The target is a STAS domain-containing protein from Pseudomonadota.

Target sequence, possibly one domain of the protein: MIRREGDMLVLEGAVTFDTVPELISAAEEHFRQGAAAIDFAAVTEVDSAAVALVIEWVRQAERANVALRLVNLPASMQNLAKLYGVSELLQPANA

Starting antibody Fv, numbered sequentially along each chain: VH: EVTLKESGPALVKPTQTLTLTCTFSGFSLSNFAMAVGWIRQPPGKALEWLANINWNDKKYYNPSLKNRLTISKDTSKNQVVLTMTNMDPVDTATYYCARGTIGRFDVWGQGTMVTVSS VL: DIQMTQSPSSLSASVGDRVTITCLASEDIGVLLAWYQQKPGKAPKLLIYAFMLLDSGVPSRFSGSGSGTDYTLTISSLQPEDFATYYCQQALNGLFTFGGGTKVEIK

Structure prediction before any mutation:
Amino acid sequence: MIRREGDMLVLEGAVTFDTVPELISAAEEHFRQGAAAIDFAAVTEVDSAAVALVIEWVRQAERANVALRLVNLPASMQNLAKLYGVSELLQPANA
Amino acid sequence: EVTLKESGPALVKPTQTLTLTCTFSGFSLSNFAMAVGWIRQPPGKALEWLANINWNDKKYYNPSLKNRLTISKDTSKNQVVLTMTNMDPVDTATYYCARGTIGRFDVWGQGTMVTVSS
Amino acid sequence: DIQMTQSPSSLSASVGDRVTITCLASEDIGVLLAWYQQKPGKAPKLLIYAFMLLDSGVPSRFSGSGSGTDYTLTISSLQPEDFATYYCQQALNGLFTFGGGTKVEIK
Repeated sequence: MIRREGDMLVLEGAVTFDTVPELISAAEEHFRQGAAAIDFAAVTEVDSAAVALVIEWVRQAERANVALRLVNLPASMQNLAKLYGVSELLQPANA
Repeated sequence: EVTLKESGPALVKPTQTLTLTCTFSGFSLSNFAMAVGWIRQPPGKALEWLANINWNDKKYYNPSLKNRLTISKDTSKNQVVLTMTNMDPVDTATYYCARGTIGRFDVWGQGTMVTVSS
Repeated sequence: DIQMTQSPSSLSASVGDRVTITCLASEDIGVLLAWYQQKPGKAPKLLIYAFMLLDSGVPSRFSGSGSGTDYTLTISSLQPEDFATYYCQQALNGLFTFGGGTKVEIK
């Protein structure tokens, strides 16, 4: 589930293969409307699909001319990103 | 509109050095996560990746060809250059440049055929 | 070096059939797997990236799935324009490997 709090999008619950397809499209309009951050503090479960989701959200935000901030990334997600060699993609350029 | 175009010789003799230039438009290689890569395809055979150069100037090479390849960029000219030394008839292929971004090549040039023959 | 074994190497199917193409990686490659379509005399075209995400303008009959070492491209209802060769590609740690290709022929 995703909800908006100001310029922040708050993620709650599982971010996995089963949930990512619905989450992919949920944020794009918010980026166009000024959302600039994703908060992962309430995420309870992640798998490799969560890394794919963030890759796509960074792309959507850049299309909307937003320097996306990722806040409270789970350690497990950071570990997956390291394992897969994509850690630098979780650090937005010149934020 | 993003475009890429390969240029270079159509014919190279064995042992010579091949130099290919990719000229692109519609994006800057200085933009975050942008890359340009080179891929070749021998007639009737599979695609083979050669090299990438990234926005942050990191360079990656196919390990089996690493000693023969050099990739460089000129961001002010929107160009990337691939040099491949000691050409052999088995290197006869169509050579593509492509825009890379985050583990994929989303826009490709039309390719240029390079024949290596005496 | 990571090896990508693509199967089958060729197949024949009828318009409307569900077609499945698989890629097997020699080790866990994570999420950076892409699928390409190539028609004779043309450059490859990106279909799927990040193992499951459709590139812009790609018809929804194409889908990708998988994890770890096993990845699948599915065409839910084959169309005449889908006659082509398909390639998978991994990109772990900035090093790219293509599969050997799957030629799809329309009966």

All structures and changes in binding described here are computed predictions, not laboratory measurements.

The first trial swaps G to V at position 103 of the heavy chain, and predicted affinity increases. This CDR-H3 glycine has no steady target contact, whereas valine rests against target I55, taking over from heavy-chain I102. Nearby, light-chain V31 trades target Y84 for A52, light-chain L32 meets Y84, and light-chain N93 forms a backbone hydrogen bond with it. Both the new packing and this rearrangement may contribute. The variant becomes the parent, the design on which further swaps are made.

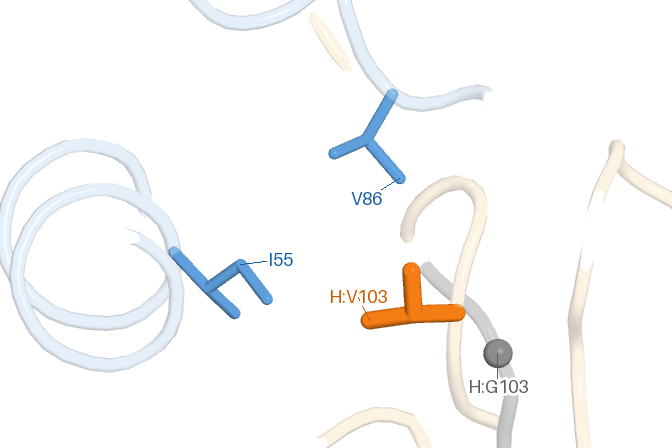
Heavy-chain G to V at position 103, with the old residue in gray, the new one in orange, and target I55 and V86 in blue. Only one of the repeated predictions is pictured each time, with dashes for its possible hydrogen bonds; the text goes by what most predictions agree on, which may be fewer bonds.

Swapping L to E at position 92 of the light chain decreases predicted affinity. Either residue at this CDR-L3 site lies against target Y84, but a carboxylate is probably a poorer partner for the aromatic ring than leucine's hydrocarbon branch. The parent keeps leucine.

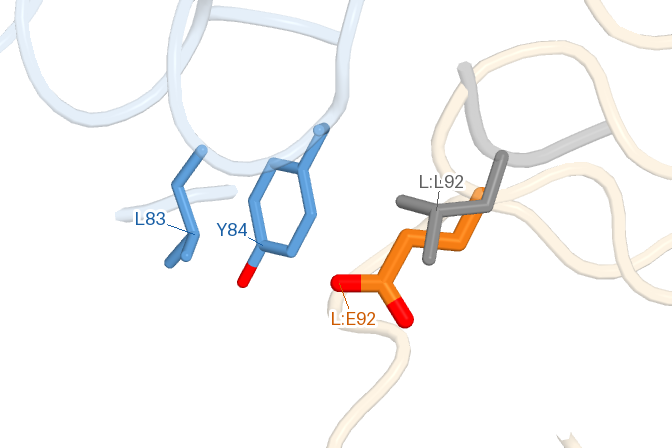
Light-chain L to E at position 92, beside target L83 and Y84.

Predicted affinity decreases sharply with G to K at position 30 of the light chain. The CDR-L1 glycine only grazes target Y84, and the lysine variant cannot be placed reliably on the target. The loop may need glycine's small size or backbone freedom, and the swap is dropped.

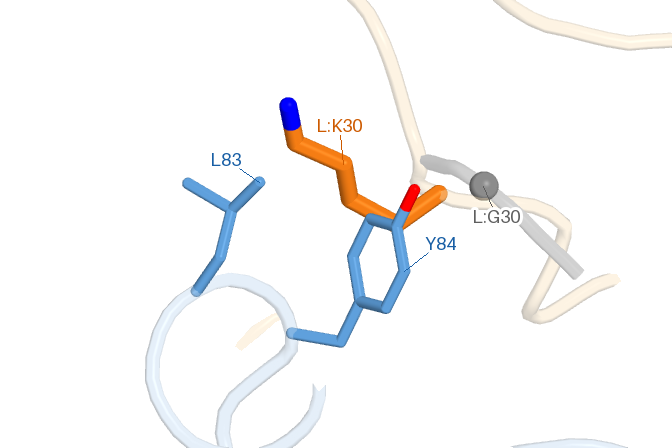
Light-chain G to K at position 30, laid onto the parent's pose near target L83 and Y84.

With V to F at position 31 of the light chain, predicted affinity is essentially unchanged. The CDR-L1 phenylalanine keeps valine's contacts with target S48, V51 and A52 and adds I55 and Y84, while heavy-chain N31 and T101 reach target E62 and R59, respectively. However, heavy-chain V103 loses target I55 and light-chain A50 loses target A52, so the ring seems to gain ground at its neighbors' expense. Valine stays.

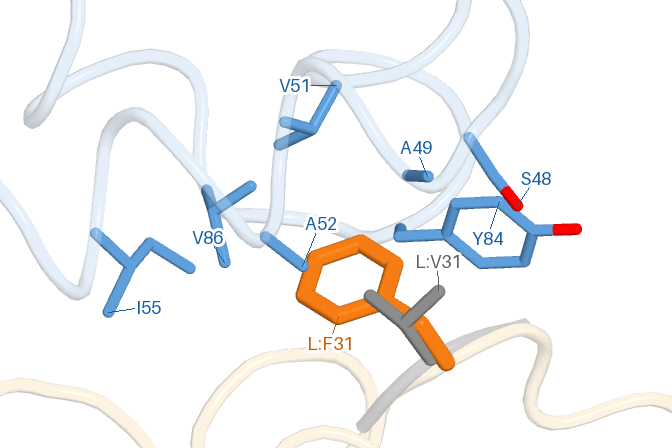
Light-chain V to F at position 31, among target S48, V51, A52, I55 and Y84.

A trial of I to N at position 102 of the heavy chain lowers predicted affinity. From CDR-H3, isoleucine covers target V86 and L89, while asparagine instead hydrogen-bonds to target E88. The polar bond apparently does not repay the lost hydrophobic packing, and isoleucine is retained.

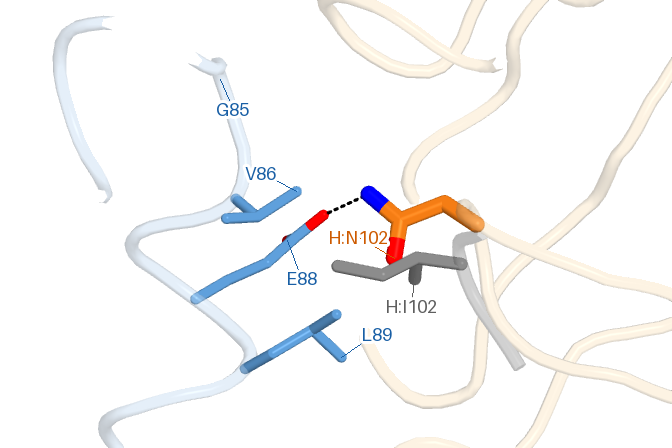
Heavy-chain I to N at position 102, with target G85, V86, E88 and L89.

Predicted affinity holds about level after Y to S at position 60 of the heavy chain. The CDR-H2 tyrosine merely brushes target E88, and serine makes no lasting contact, suggesting that the ring contributes little here. The parent is unchanged.

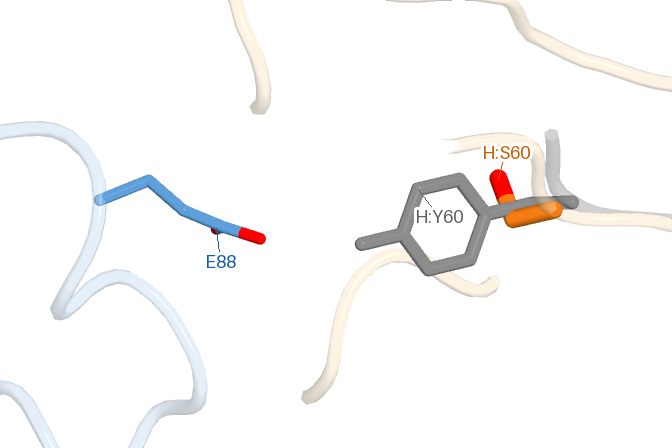
Heavy-chain Y to S at position 60, near target E88.

Swapping F to S at position 32 of the heavy chain brings a large decrease in predicted affinity. In the parent, this CDR-H1 ring nestles against target V58, L89, Q91 and P92. The serine variant has no dependable modelled pose, which suggests that the ring anchors the antibody on this mostly nonpolar patch. Phenylalanine is kept.

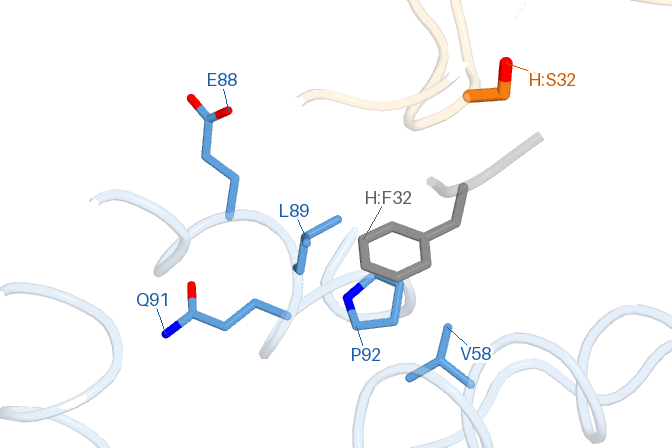
Heavy-chain F to S at position 32, with target V58, E88, L89, Q91 and P92.

In the light chain, G to D at position 30 decreases predicted affinity steeply. Glycine sits at the fringe of target Y84, and with aspartate the binding geometry becomes uncertain. Since lysine fares similarly, the sign of the charge is unlikely to be the cause. The parent retains glycine.

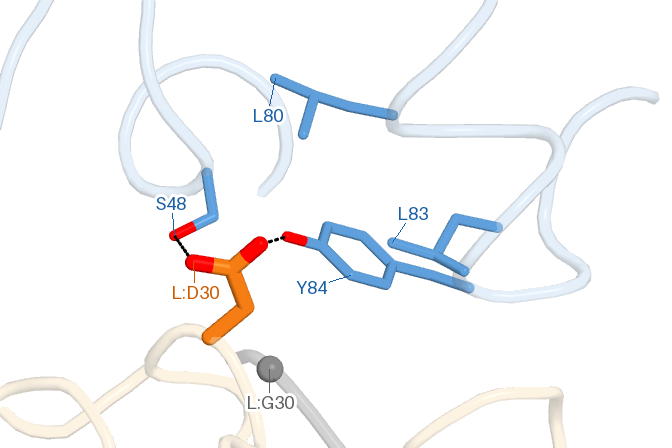
Light-chain G to D at position 30, near target S48, L80, L83 and Y84.

Predicted affinity increases with F to L at position 51 of the light chain. Both side chains contact target F17 from CDR-L2, but with leucine in place, light-chain V31 reaches F17 too. The smaller residue may let the two loops fit more closely around the target's ring while keeping the contact hydrophobic. This variant becomes the parent.

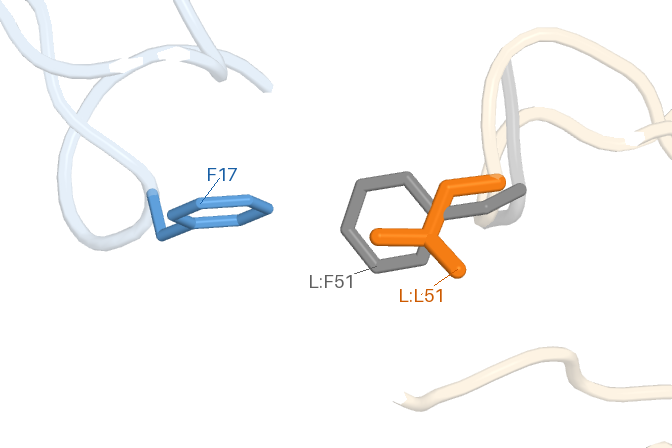
Light-chain F to L at position 51, against target F17.

The swap of Y to N at position 49 of the light chain greatly decreases predicted affinity. This framework tyrosine lies on target I55 and hydrogen-bonds to E56 and R59, of which asparagine keeps only the E56 bond. Light-chain V31 and L32 also lose target V51 and V86, respectively. Heavy-chain R104 gains a salt bridge to target E56, and light-chain L51 gains target V20 and A49, but these seemingly cannot replace tyrosine's combined packing and polar reach. Tyrosine stays.

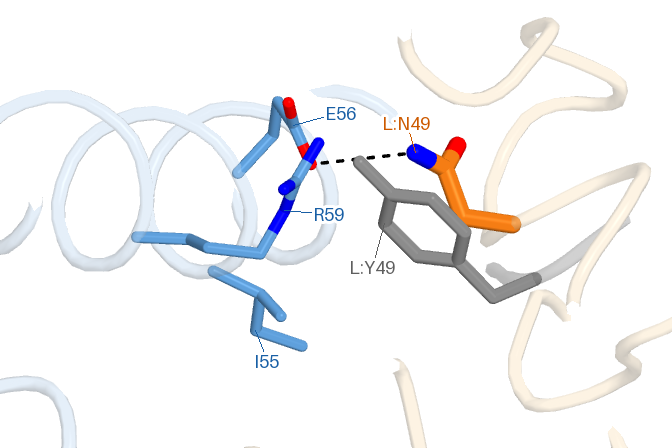
Light-chain Y to N at position 49, with target I55, E56 and R59.

A large decrease in predicted affinity follows G to H at position 30 of the light chain. Where glycine skims target Y84, histidine leaves the complex without a trustworthy pose. Basic, acidic and aromatic replacements all behave alike, consistent with tight space or a loop shape that depends on glycine, although the contacts do not settle which. The swap is discarded.

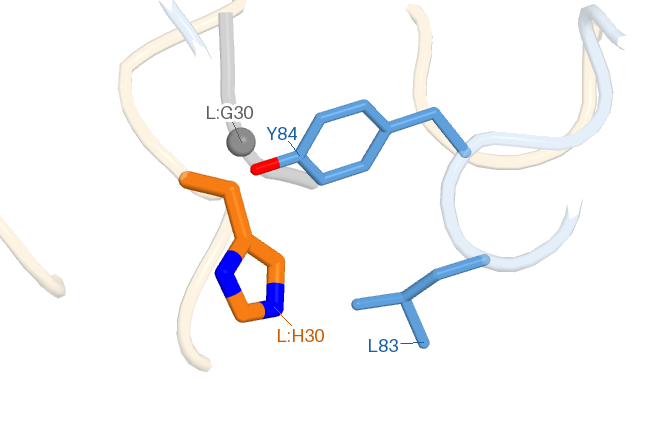
Light-chain G to H at position 30, beside target L83 and Y84.

Swapping L to F at position 53 of the light chain leaves predicted affinity about the same. The CDR-L2 leucine touches target I24, A52 and E56, and phenylalanine extends this to V20. Heavy-chain R104 comes against target R59, while light-chain Y49 loses target I55. The extra bulk appears to bring no net benefit, and the parent keeps leucine.

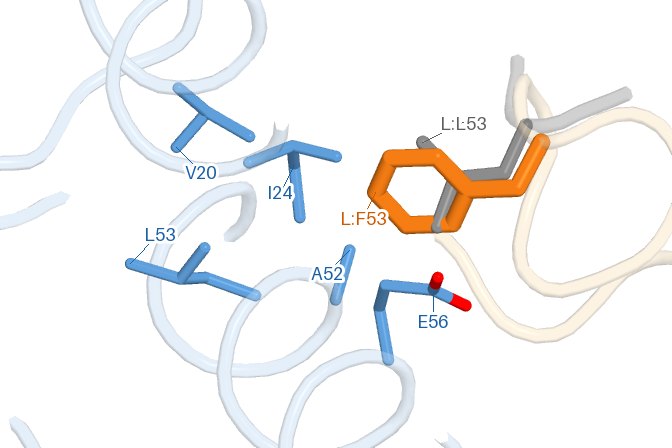
Light-chain L to F at position 53, facing target V20, I24, A52 and E56.

Predicted affinity decreases with F to T at position 32 of the heavy chain. Phenylalanine contacts target V58, L89 and P92 in the current parent, whereas threonine holds no steady contact. It is probably too short and polar to cover this patch, and it is not carried forward.

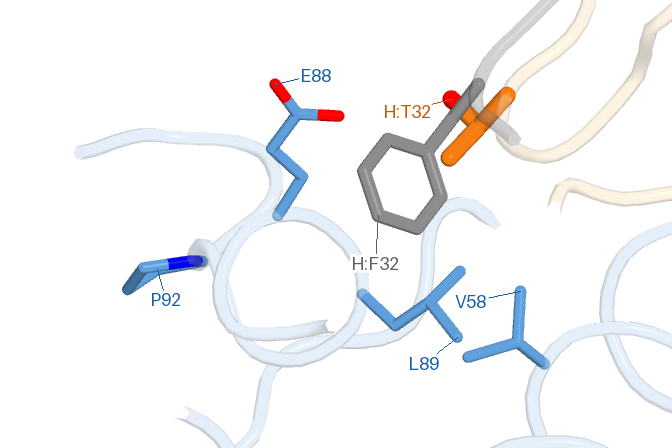
Heavy-chain F to T at position 32, with target V58, E88, L89 and P92.

Repeated on the current parent, F to S at position 32 of the heavy chain again decreases predicted affinity sharply. Serine gives up target V58, L89 and P92 and only just reaches E62. In the light chain, V31 loses target V51, L53 loses target E56, and Y49 settles against E56 but drops its hydrogen bond to target R59. Removing the ring thus seems to disturb the wider interface. The parent stands.

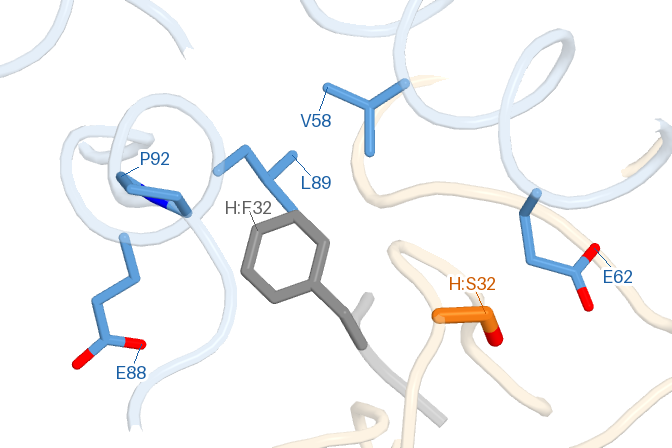
Heavy-chain F to S at position 32, among target V58, E62, E88, L89 and P92.

With R to L at position 104 of the heavy chain, predicted affinity increases greatly. The CDR-H3 arginine holds a positive charge close to target R59, whereas leucine packs against that residue. Salt bridges also form between heavy-chain D106 and target R59 and between heavy-chain R99 and target E62, though light-chain L53 loses target E56. Removing the repulsion probably allows the loop to settle and pair its remaining charges. This variant is the new parent.

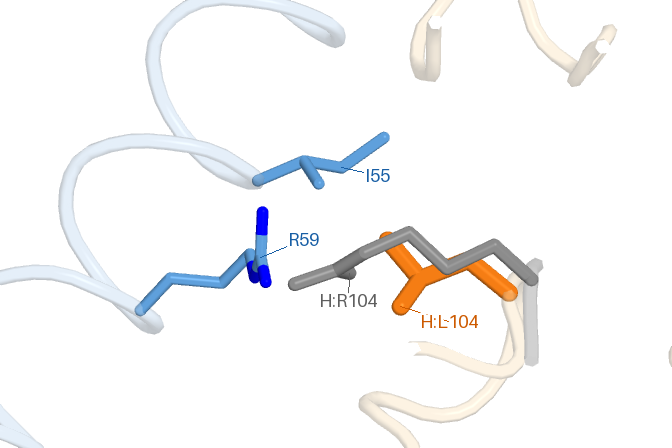
Heavy-chain R to L at position 104, beside target I55 and R59.

On this parent, L to F at position 53 of the light chain again makes little difference to predicted affinity. Phenylalanine adds target V20 and E56 to leucine's contacts with I24 and A52, and target I55 passes from light-chain Y49 to light-chain A50. Leucine appears to supply enough nonpolar surface already, and it remains.

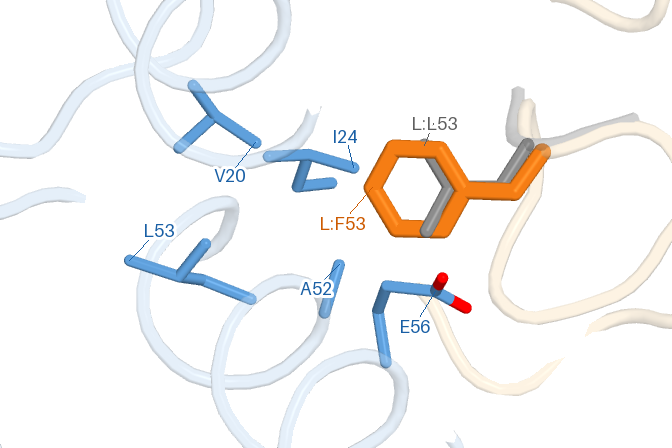
Light-chain L to F at position 53, with target V20, I24, A52 and E56.

Predicted affinity scarcely moves with D to R at position 55 of the light chain. The CDR-L2 aspartate forms a salt bridge with target R59, while arginine finds no steady partner, and light-chain Y49 loses its hydrogen bond to R59. The contacts do not explain why these losses cost so little. The swap is not adopted.

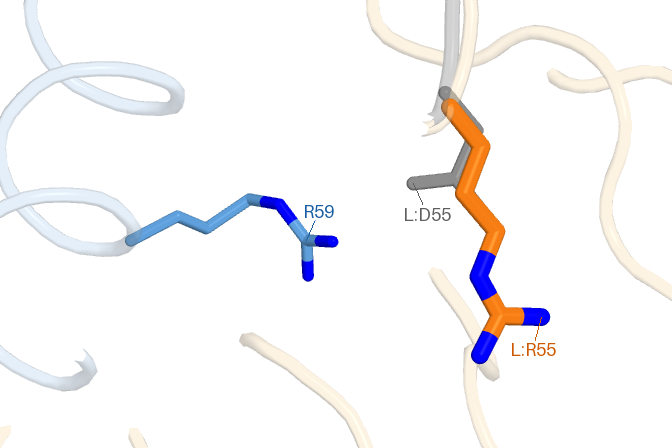
Light-chain D to R at position 55, near target R59.

The best design in the series combines heavy-chain G to V at position 103 and R to L at position 104 with light-chain F to L at position 51. Its predicted affinity is far higher than that of the starting design, and its interface is modelled with confidence.

Final sequence: VH: EVTLKESGPALVKPTQTLTLTCTFSGFSLSNFAMAVGWIRQPPGKALEWLANINWNDKKYYNPSLKNRLTISKDTSKNQVVLTMTNMDPVDTATYYCARGTIVLFDVWGQGTMVTVSS VL: DIQMTQSPSSLSASVGDRVTITCLASEDIGVLLAWYQQKPGKAPKLLIYALMLLDSGVPSRFSGSGSGTDYTLTISSLQPEDFATYYCQQALNGLFTFGGGTKVEIK

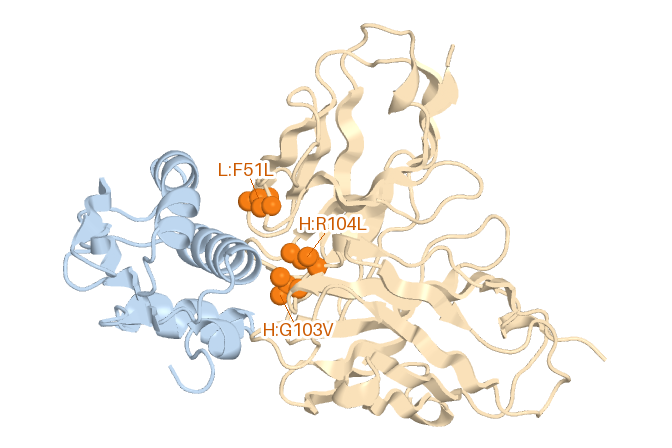
The final complex, with the target in pale blue, the antibody in pale orange, and side chains that differ from the start as orange spheres.

Against this target, the predictions favor a hydrophobic interface bordered by complementary charges. In the heavy chain, they favor aromatic F32 over target V58, L89 and P92, with branched nonpolar I102 and V103 against target L89 and I55, respectively. Target R59 is best met by uncharged heavy-chain L104, with acidic D106 alongside. Heavy-chain R99 and K58 form modelled salt bridges with target E62 and E88, although neither they nor D106 are varied here.

In the light chain, the predictions favor glycine at position 30, Y49 spanning target I55, E56 and R59, and leucines at positions 51 and 92 against target F17 and Y84. Enlarging light-chain V31 or L53 to phenylalanine broadens that residue's contacts without raising predicted affinity. The changes to avoid are a positive charge at heavy-chain position 104, small polar residues in place of heavy-chain F32, heavy-chain I102 or light-chain Y49, an acid at light-chain position 92, and a charged or bulky side chain at light-chain position 30.